Sequence changes in a minibinder against a nuclear transport factor 2 family protein

The starting design is a helical minibinder of 65 residues, set against a nuclear transport factor 2 family protein from a Chloroflexota bacterium. All structures and binding effects here are model predictions, and experiments might show something different.

Target sequence: MSVDDRLAILDRIARYSYAWDGRDSDAYAALFTEDGVFEVYTGGDEPVIHNEGRAAIHAWARSIHTGEDPGLRRHPPGEQTRHNQSGTIFDELGGDHARTRSMLLSARQGPDDAIPVPSTTGVYSDEWRRTPEGWRIARRTLRMDIPRAR

Starting design: SDADFARVFADAEGLSDEEFEEYLLEKIEELAEKEGLSEKDVVRKIAQANVDDADRIVYVFDKNQ

Computed backbone of the complex, before any changes:
């Protein structure tokens, strides 16, 4: 286990948010392995979002980032999001694999907002794989902290 | 259609929080009937197409069950 491996993974975690918030679907998808998985849970045993494979992640991210699919609009024009990740811990770090958790606090600011508005808290649980091109996300699971109705 | 699930938030632009909540619940019911799906499945389809708002969608639906 090396300090360089920890720093490389931390850099990739940060790049995830810059790629998503910057609407760079190519850079976003490239952070995943070819067979990578992205999923989101809002409670319960089933994800509300499940994308399997880099190609599926790319197509999905592009549809959200561009809105080029007819009738698809994700954000008001001029809205900026910030997916702030912090408190990353390494639950496992081997030669070719790792597991991390990172806290999420996101915010957004649209053209009618005088200040940013908090949006989501949650935890990213990540599985990492070392590839010939460097460390890549094999699975990223976001569990959103949503209060359930009584 | 898939486009109908995706445009839910675009079509809600400018609504107050209360208006948005009423709109979303009405739209979920409408799409469930139109597509022959459960309301829970409609919520998942809307969330897939609107990931940055997935928590808002689920929160509104769950608190009104």
């Amino acid at each position: 286990m090396s300090v360089d491996d920890r720093l490389a993974i931390l850099d990739r975690i940060a790049r995830y948010s810059y790629a998503w918030d910057g609407r760079d679907s190519d850079a976003y998808a490239a952070l995943f392995t070819e067979d990578g998985v992205f999923e989101v849970y809002t409670g319960g045993d089933e994800p509300v979002i499940h994308n399997e494979g880099r190609a599926a992640i790319h197509a999905w991210a592009r549809s959200i980032h561009t809105g080029e699919d007819p009738g698809l609009r994700r954000h008001p024009p001029g809205e900026q999001t910030r997916h702030n990740q912090s408190g990353t811990i390494f639950d496992e770090l081997g030669g070719d694999h790792a597991r991390t958790r990172s806290m999420l606090l996101s915010a957004r600011q649209g053209p009618d907002d005088a200040i940013p508005v908090p949006s989501t808290t949650g935890v990213y649980s990540d599985e990492w794989r070392r590839t010939p091109e460097g460390w890549r996300i094999a699975r990223r699971t976001l569990r959103m902290d949503i209060p359930r109705a009584r | 259609s898939d486009a109908d699930f995706a445009r839910v938030f675009a079509d809600a632009e400018g609504l107050s929080d209360e208006e948005f909540e009423e709109y979303l619940l009405e739209k979920i019911e409408e799409l469930a009937e139109k597509e022959g799906l459960s309301e829970k499945d409609v919520v998942r389809k809307i969330a897939q197409a609107n990931v940055d708002d997935a928590d808002r969608i689920v929160y509104v639906f769950d608190k009104n069950q």

The loop between the binder's third and fourth helices sits at the center of the interface. There Val51 rests in a hydrophobic pocket formed by the target's Trp20, Ile49 and Trp60, Asp52 hydrogen-bonds to target His83, and Asp53 forms a salt bridge with target Arg108. Around this loop, helix 1 lies against the target's Leu72 and Arg73, helix 3 passes target Val48 and Trp60, and helix 4 covers target Met144 and Ile146. Each step mutates the best design so far, called the parent, and is compared with it.

1. What happens when A49M lengthens a small side chain at the end of helix 3? Predicted binding is weaker. In the parent, the binder's Ala49 lies close enough to target Arg74 for a backbone hydrogen bond. With methionine, the binder cannot be placed reliably, so its new contacts are unknown. A spot so near the target may lack room for a long side chain. Ala49 stays.

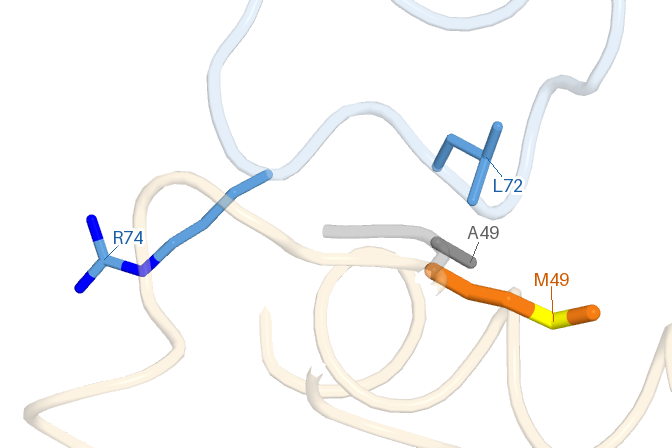
A49M is shown beside target Leu72 and Arg74, with the old side chain in gray, the new one in orange and the target's residues in blue. Throughout, dashed lines are the polar contacts of just the one model drawn; some don't hold up in repeat predictions, and the text doesn't count them.

2. How does the design fare with F9M in helix 1, D52E in the central loop and D55S in helix 4? It is predicted to bind more tightly. Position 9 has no lasting target contact before or after. Glu52 keeps a backbone hydrogen bond with target Arg108, but trades the bond to target His83 for bonds to Trp20 and His75. Ser55 still touches target Ile146 while giving up Thr120 and Met144, and the binder's Ala47 loosens from target Val48. Glutamate's longer reach may help, though this step alone cannot divide the credit. All three mutations enter the new parent.

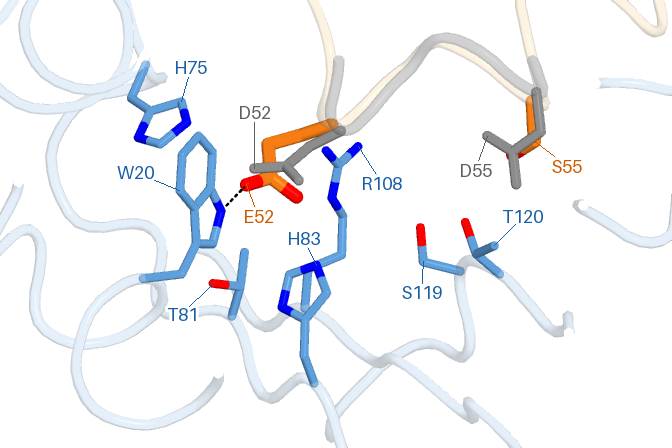
D52E and D55S are shown with target residues including Trp20, His75, His83, Arg108 and Thr120.

3. What does A47F, an aromatic ring on helix 3, do? The variant is predicted to bind far more weakly. The binder's Ala47 only grazes target Val48 and Ile49, and the phenylalanine version has no dependable placement. Although those neighbors are hydrophobic, a light contact need not mean there is a cavity to fill, and the ring may push the helix away. The parent is retained.

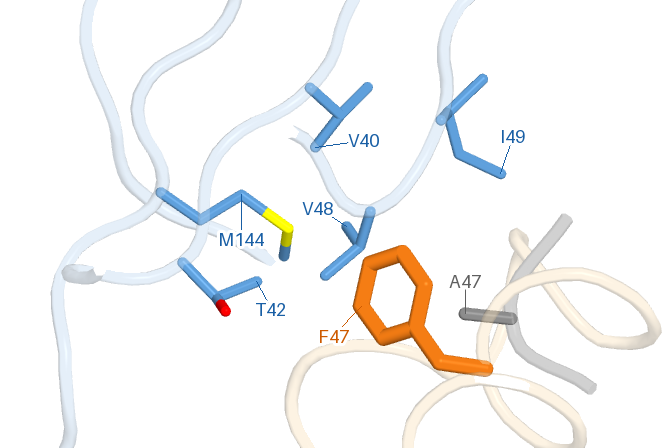
A47F is shown near target Val40, Thr42, Val48, Ile49 and Met144.

4. And what of the same ring on helix 4, through S55F? Predicted binding is about the same. Ser55 touches target Ile146, whereas Phe55 also spreads over target Thr120, Met144 and Asp145. Elsewhere, the binder's Ala10 gains contact with target Arg73, and its Glu52 loses the hydrogen bond to target His75. There seems to be room for a ring here, but gains and losses may cancel. Ser55 remains.

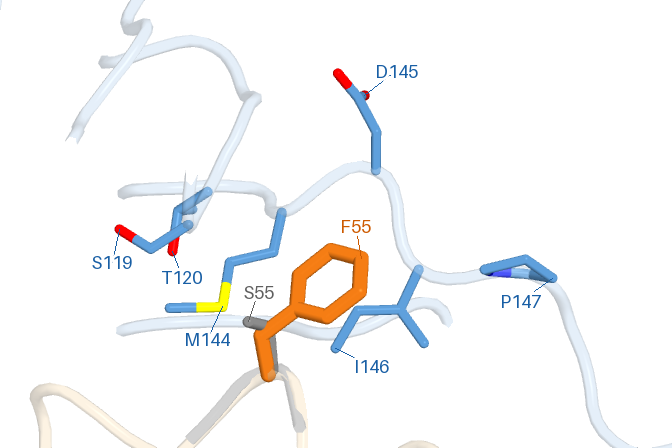
S55F is shown with target residues including Thr120, Met144, Asp145 and Ile146.

5. How does V51Y in the central loop change things? Predicted binding is stronger. Val51 already meets the target's Trp20, Ile49, Trp60 and Ile64, and Tyr51 keeps these while reaching target Phe38. The larger side chain probably fills this aromatic pocket more completely, enough to outweigh the loss of the hydrogen bond between binder Glu52 and target His75. Tyr51 is carried forward.

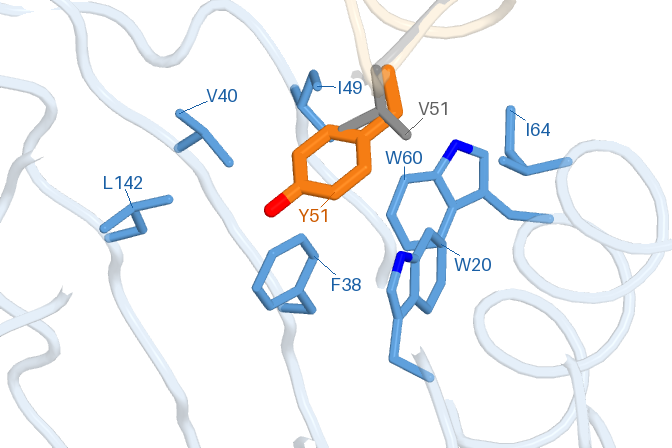
V51Y is shown among target residues including Trp20, Phe38, Ile49, Trp60 and Ile64.

6. What follows when R7Y replaces a charged side chain on helix 1 with tyrosine? Predicted binding hardly moves. Arg7 only brushes target Gly71, while Tyr7 hydrogen-bonds to target Asp69 and leans on Leu72 in the same loop. These added contacts do not explain the flat result, although bonds at the rim of an interface often gain little because water competes for them. The parent keeps Arg7.

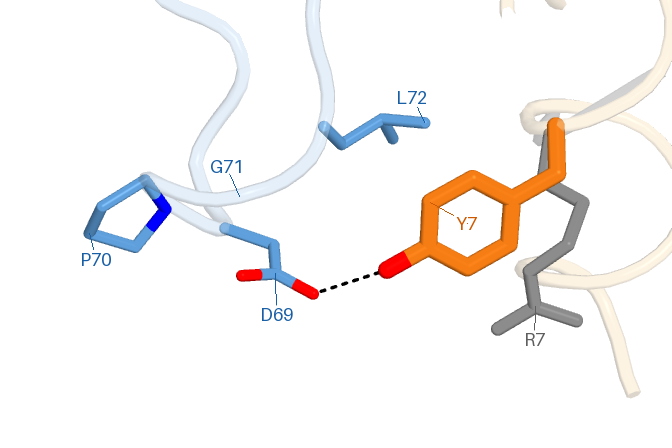
R7Y is shown beside target Asp69, Pro70, Gly71 and Leu72.

7. What comes of combining E13W in the loop after helix 1, Q48V in helix 3 and S55L in helix 4? Predicted binding is much weaker. In the parent, Glu13 skims target Arg73, His75 and Pro76, and Ser55 touches target Ile146. Gln48 hydrogen-bonds to target Asn51 and meets target Trp60 through both packing and a backbone hydrogen bond. The variant yields no trustworthy arrangement to compare. Valine cannot make glutamine's side-chain hydrogen bonds and is less suited to a helix, but any of the mutations could be responsible. None is kept.

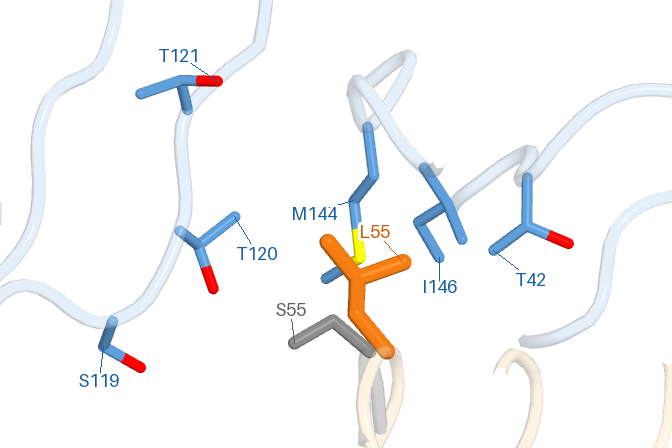
S55L is shown with the variant laid onto the parent's pose, near target residues including Thr120, Met144 and Ile146.

8. How does the central loop respond to E52W? The design is predicted to bind about as tightly as its parent. Glu52's hydrogen bonds with target Trp20 and Arg108 give way to a ring lying along target Arg73, Arg74 and His75, and the binder shifts. Its Ala49 gains a backbone hydrogen bond with target Arg73, and its Tyr51 and Ser55 reach target Met144. Meanwhile, its Arg44 leaves target Val48, and its Gln48 loses hydrogen bonds with target Asn51 and Trp60. One set of contacts appears to replace another of similar worth, and Glu52 stays.

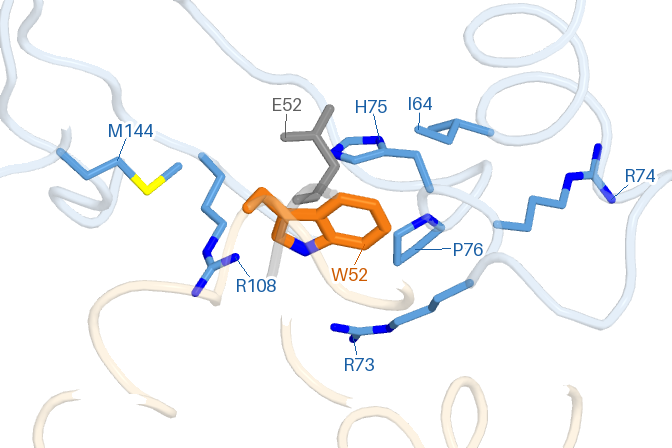
E52W is shown with target residues including Arg73, Arg74, His75 and Arg108.

9. What if E52D keeps the charge and shortens the side chain? This variant is predicted to bind more weakly. Asp52 retains the backbone hydrogen bond with target Arg108 and bonds to target His75 in place of Trp20, but it sits close to the target's negatively charged Glu79. A new contact between binder Arg7 and target Leu72 does not compensate. Repulsion is a plausible cause, since the longer glutamate can hold its charge elsewhere and tryptophan has none. Glu52 is retained, and the result suggests that D52E contributes to the gain in step 2.

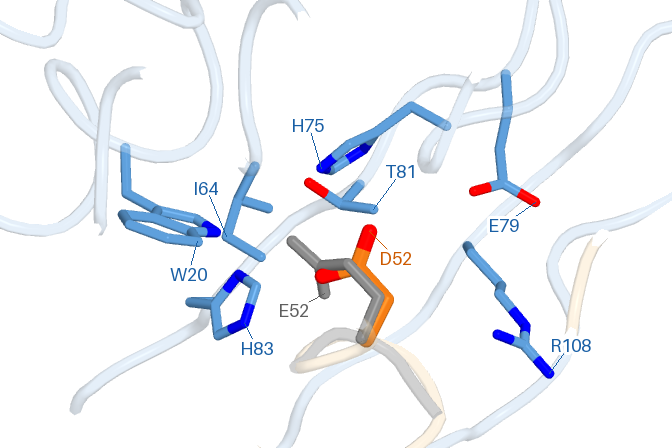
E52D is shown with target residues including Trp20, His75, Glu79 and Arg108.

10. Where does R7H on helix 1 leave the design? Predicted binding is essentially unchanged. Histidine, like arginine, makes only glancing contact with target Gly71. Together with the tyrosine result, this suggests that binder position 7 contributes little. Arg7 remains.

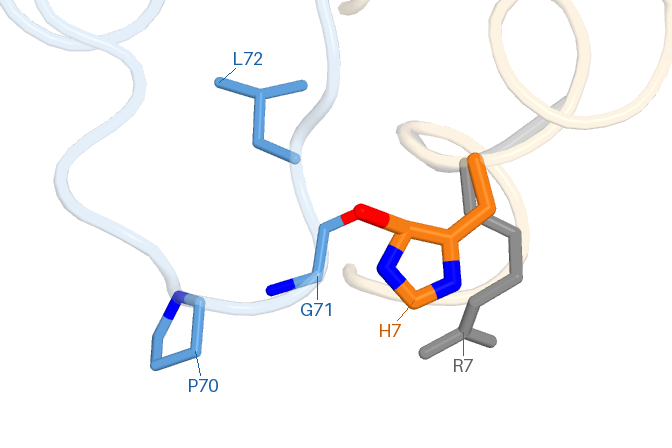
R7H is shown beside target Pro70, Gly71 and Leu72.

11. What is the effect of A10D, which adds a negative charge to helix 1? The design is predicted to bind more tightly. Ala10 rests against target Gly71 and Arg73, while Asp10 stays against Arg73 and forms a salt bridge with it. The binder's Ala49 also gains a backbone-to-backbone hydrogen bond with that arginine, and its Tyr51 reaches target Val40. On helix 3, Gln48 takes over from Arg44 in packing against target Val48, losing its bonds with target Asn51 and Trp60. Pairing opposite charges probably drives the gain, though the rearrangement may share in it. Asp10 joins the parent.

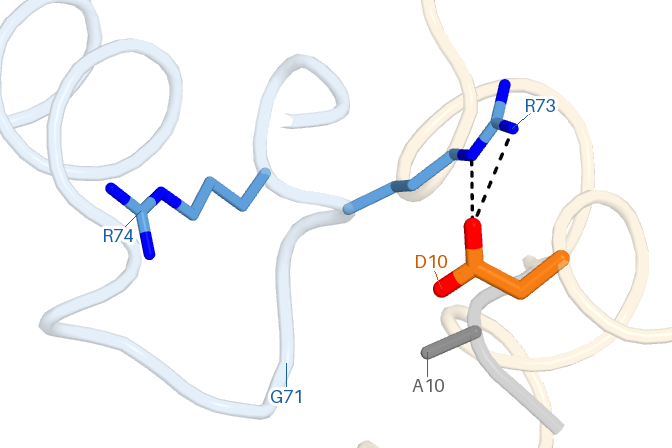
A10D is shown beside target Gly71, Arg73 and Arg74.

12. What happens when Y51F removes the hydroxyl from the ring in the pocket? There is little change in predicted binding. Phe51 keeps the target's Trp20, Val40, Ile49 and Trp60 as neighbors, exchanging Phe38 and Met144 for Ile64, while binder Val58 loses touch with target Thr42. The advantage over valine therefore seems to come from the ring's bulk, with neither the hydroxyl nor the Phe38 contact essential. Tyr51 stays.

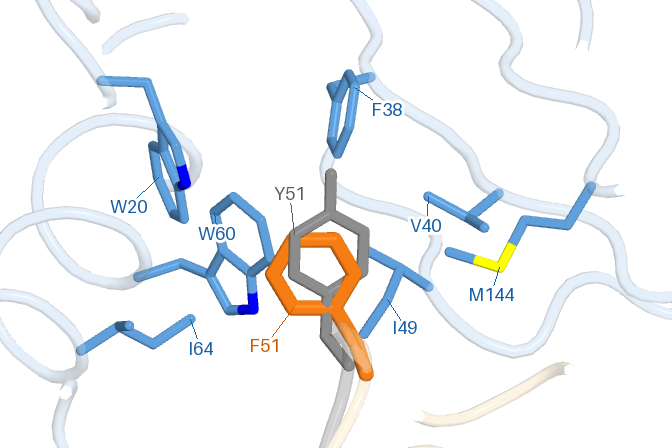
Y51F is shown among target residues including Trp20, Phe38, Val40, Ile49 and Trp60.

13. How do N50W and D53N in the central loop, together with A54F in helix 4, turn out? The variant is predicted to bind far more weakly. In the parent, Asn50 lies against target Arg73, Asp53 forms salt bridges with target Arg73 and Arg108, and Ala54 sits against target Met144. No reliable complex emerges for the variant. Removing the charge would break those salt bridges, and the large rings may crowd the interface, but their effects cannot be separated. The parent stands.

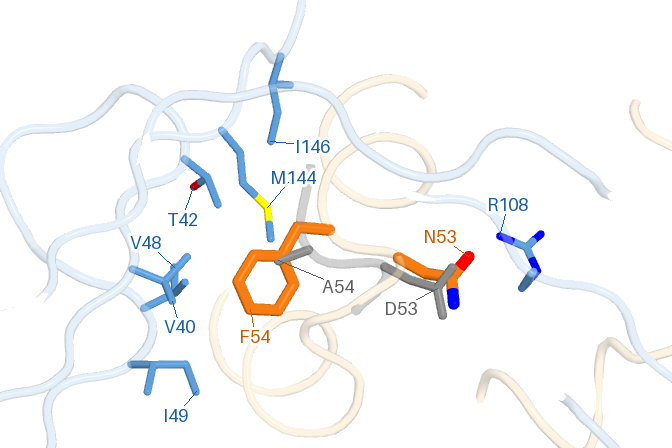
A54F and D53N are shown with target residues including Val40, Arg108, Met144 and Ile146.

14. What does Y59V, a smaller side chain on helix 4, bring? Predicted binding stays about level. Tyr59 lies against target Ile146 and Arg148, and Val59 keeps only the Ile146 contact. The ring's contact with the arginine thus appears dispensable. The mutation is not carried forward.

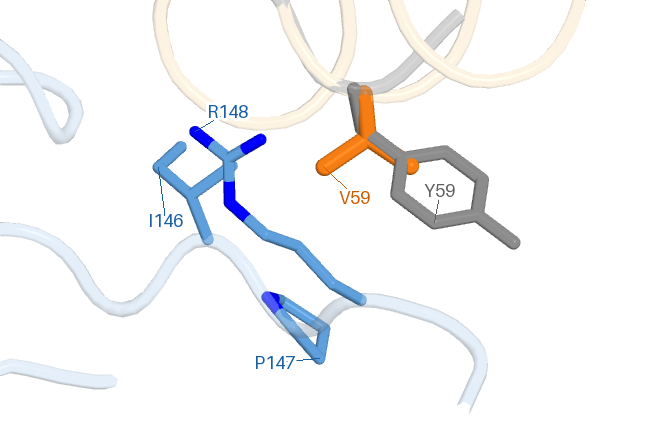
Y59V is shown beside target Ile146, Pro147 and Arg148.

15. How does A3D, another aspartate on helix 1, compare? The variant is predicted to bind much as the parent does. Alanine and aspartate both rest on target Pro70. Unlike the binder's Asp10, this acid finds no positive partner on the target, which may be why it adds nothing. Ala3 remains.

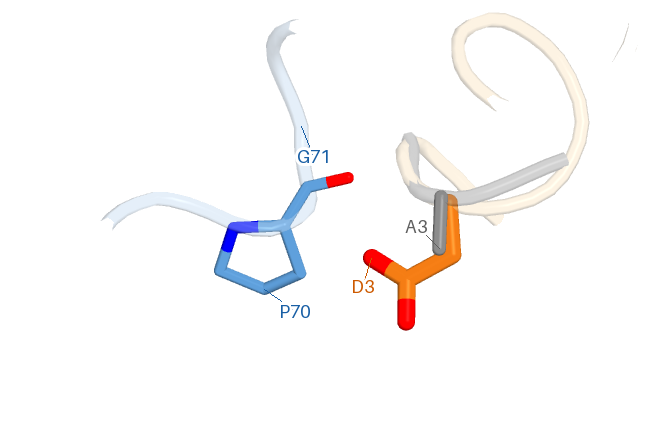
A3D is shown beside target Pro70 and Gly71.

16. What results when Y59Q puts an amide on helix 4? Predicted binding is again about the same. Gln59 gives up tyrosine's contacts with target Ile146 and Arg148 to lie against target Pro147 and hydrogen-bond to its backbone. Binder Ala3 also loses contact with target Pro70. Since aromatic, small hydrophobic and polar side chains fare alike, position 59 seems permissive. Tyr59 stays.

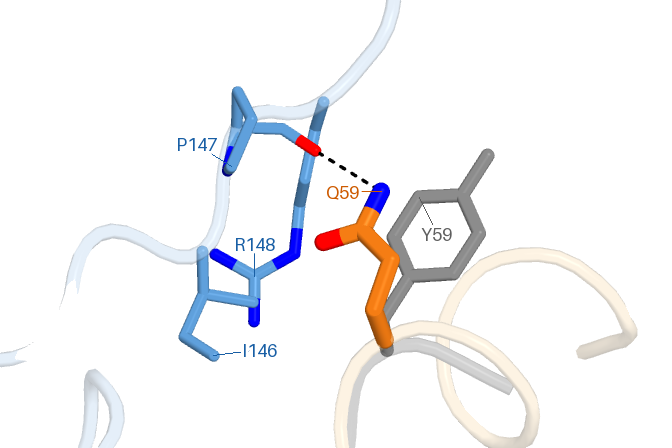
Y59Q is shown beside target Ile146, Pro147 and Arg148.

The best design overall comes from step 11 and carries F9M, A10D, V51Y, D52E and D55S. Its predicted binding is far stronger than that of the starting design, and its interface is modelled with confidence.

Final design: SDADFARVMDDAEGLSDEEFEEYLLEKIEELAEKEGLSEKDVVRKIAQANYEDASRIVYVFDKNQ

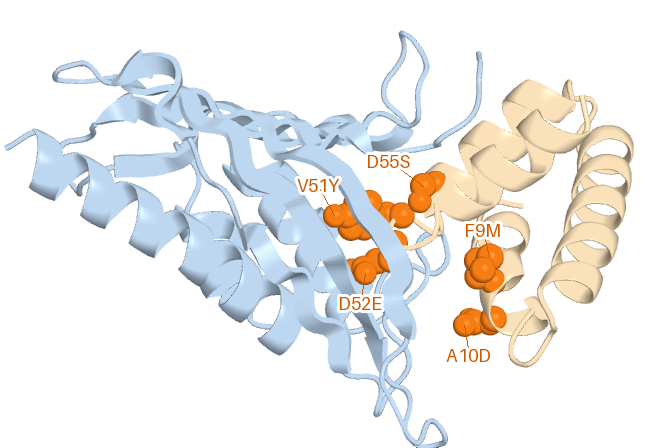
The whole final complex is shown with the target in pale blue, the binder in pale orange and the side chains that differ from the start as orange spheres.

Against this target, the predictions favor an aromatic ring at binder position 51, either tyrosine or phenylalanine, in the pocket lined by the target's Trp20, Val40, Ile49 and Trp60. At position 52 they prefer glutamate to aspartate, with tryptophan tolerated in a shifted arrangement. In the final complex, that glutamate hydrogen-bonds to target Trp20, His75 and His83. They also favor aspartate at position 10, facing target Arg73. The binder's Asp53 pairs with target Arg73 and Arg108 and looks worth preserving, although it is never changed alone.

The predictions argue against bulky replacements for the binder's Ala47 and Ala49, and against a short acid close to target Glu79. They also strongly disfavor E13W with Q48V and S55L, and N50W with D53N and A54F, without singling out a cause in either set. Binder positions 3, 7, 55 and 59 accept the single mutations tried with little change in predicted binding, so filling the aromatic pocket and matching the charges beside it appear to matter more than adding contacts at the edges.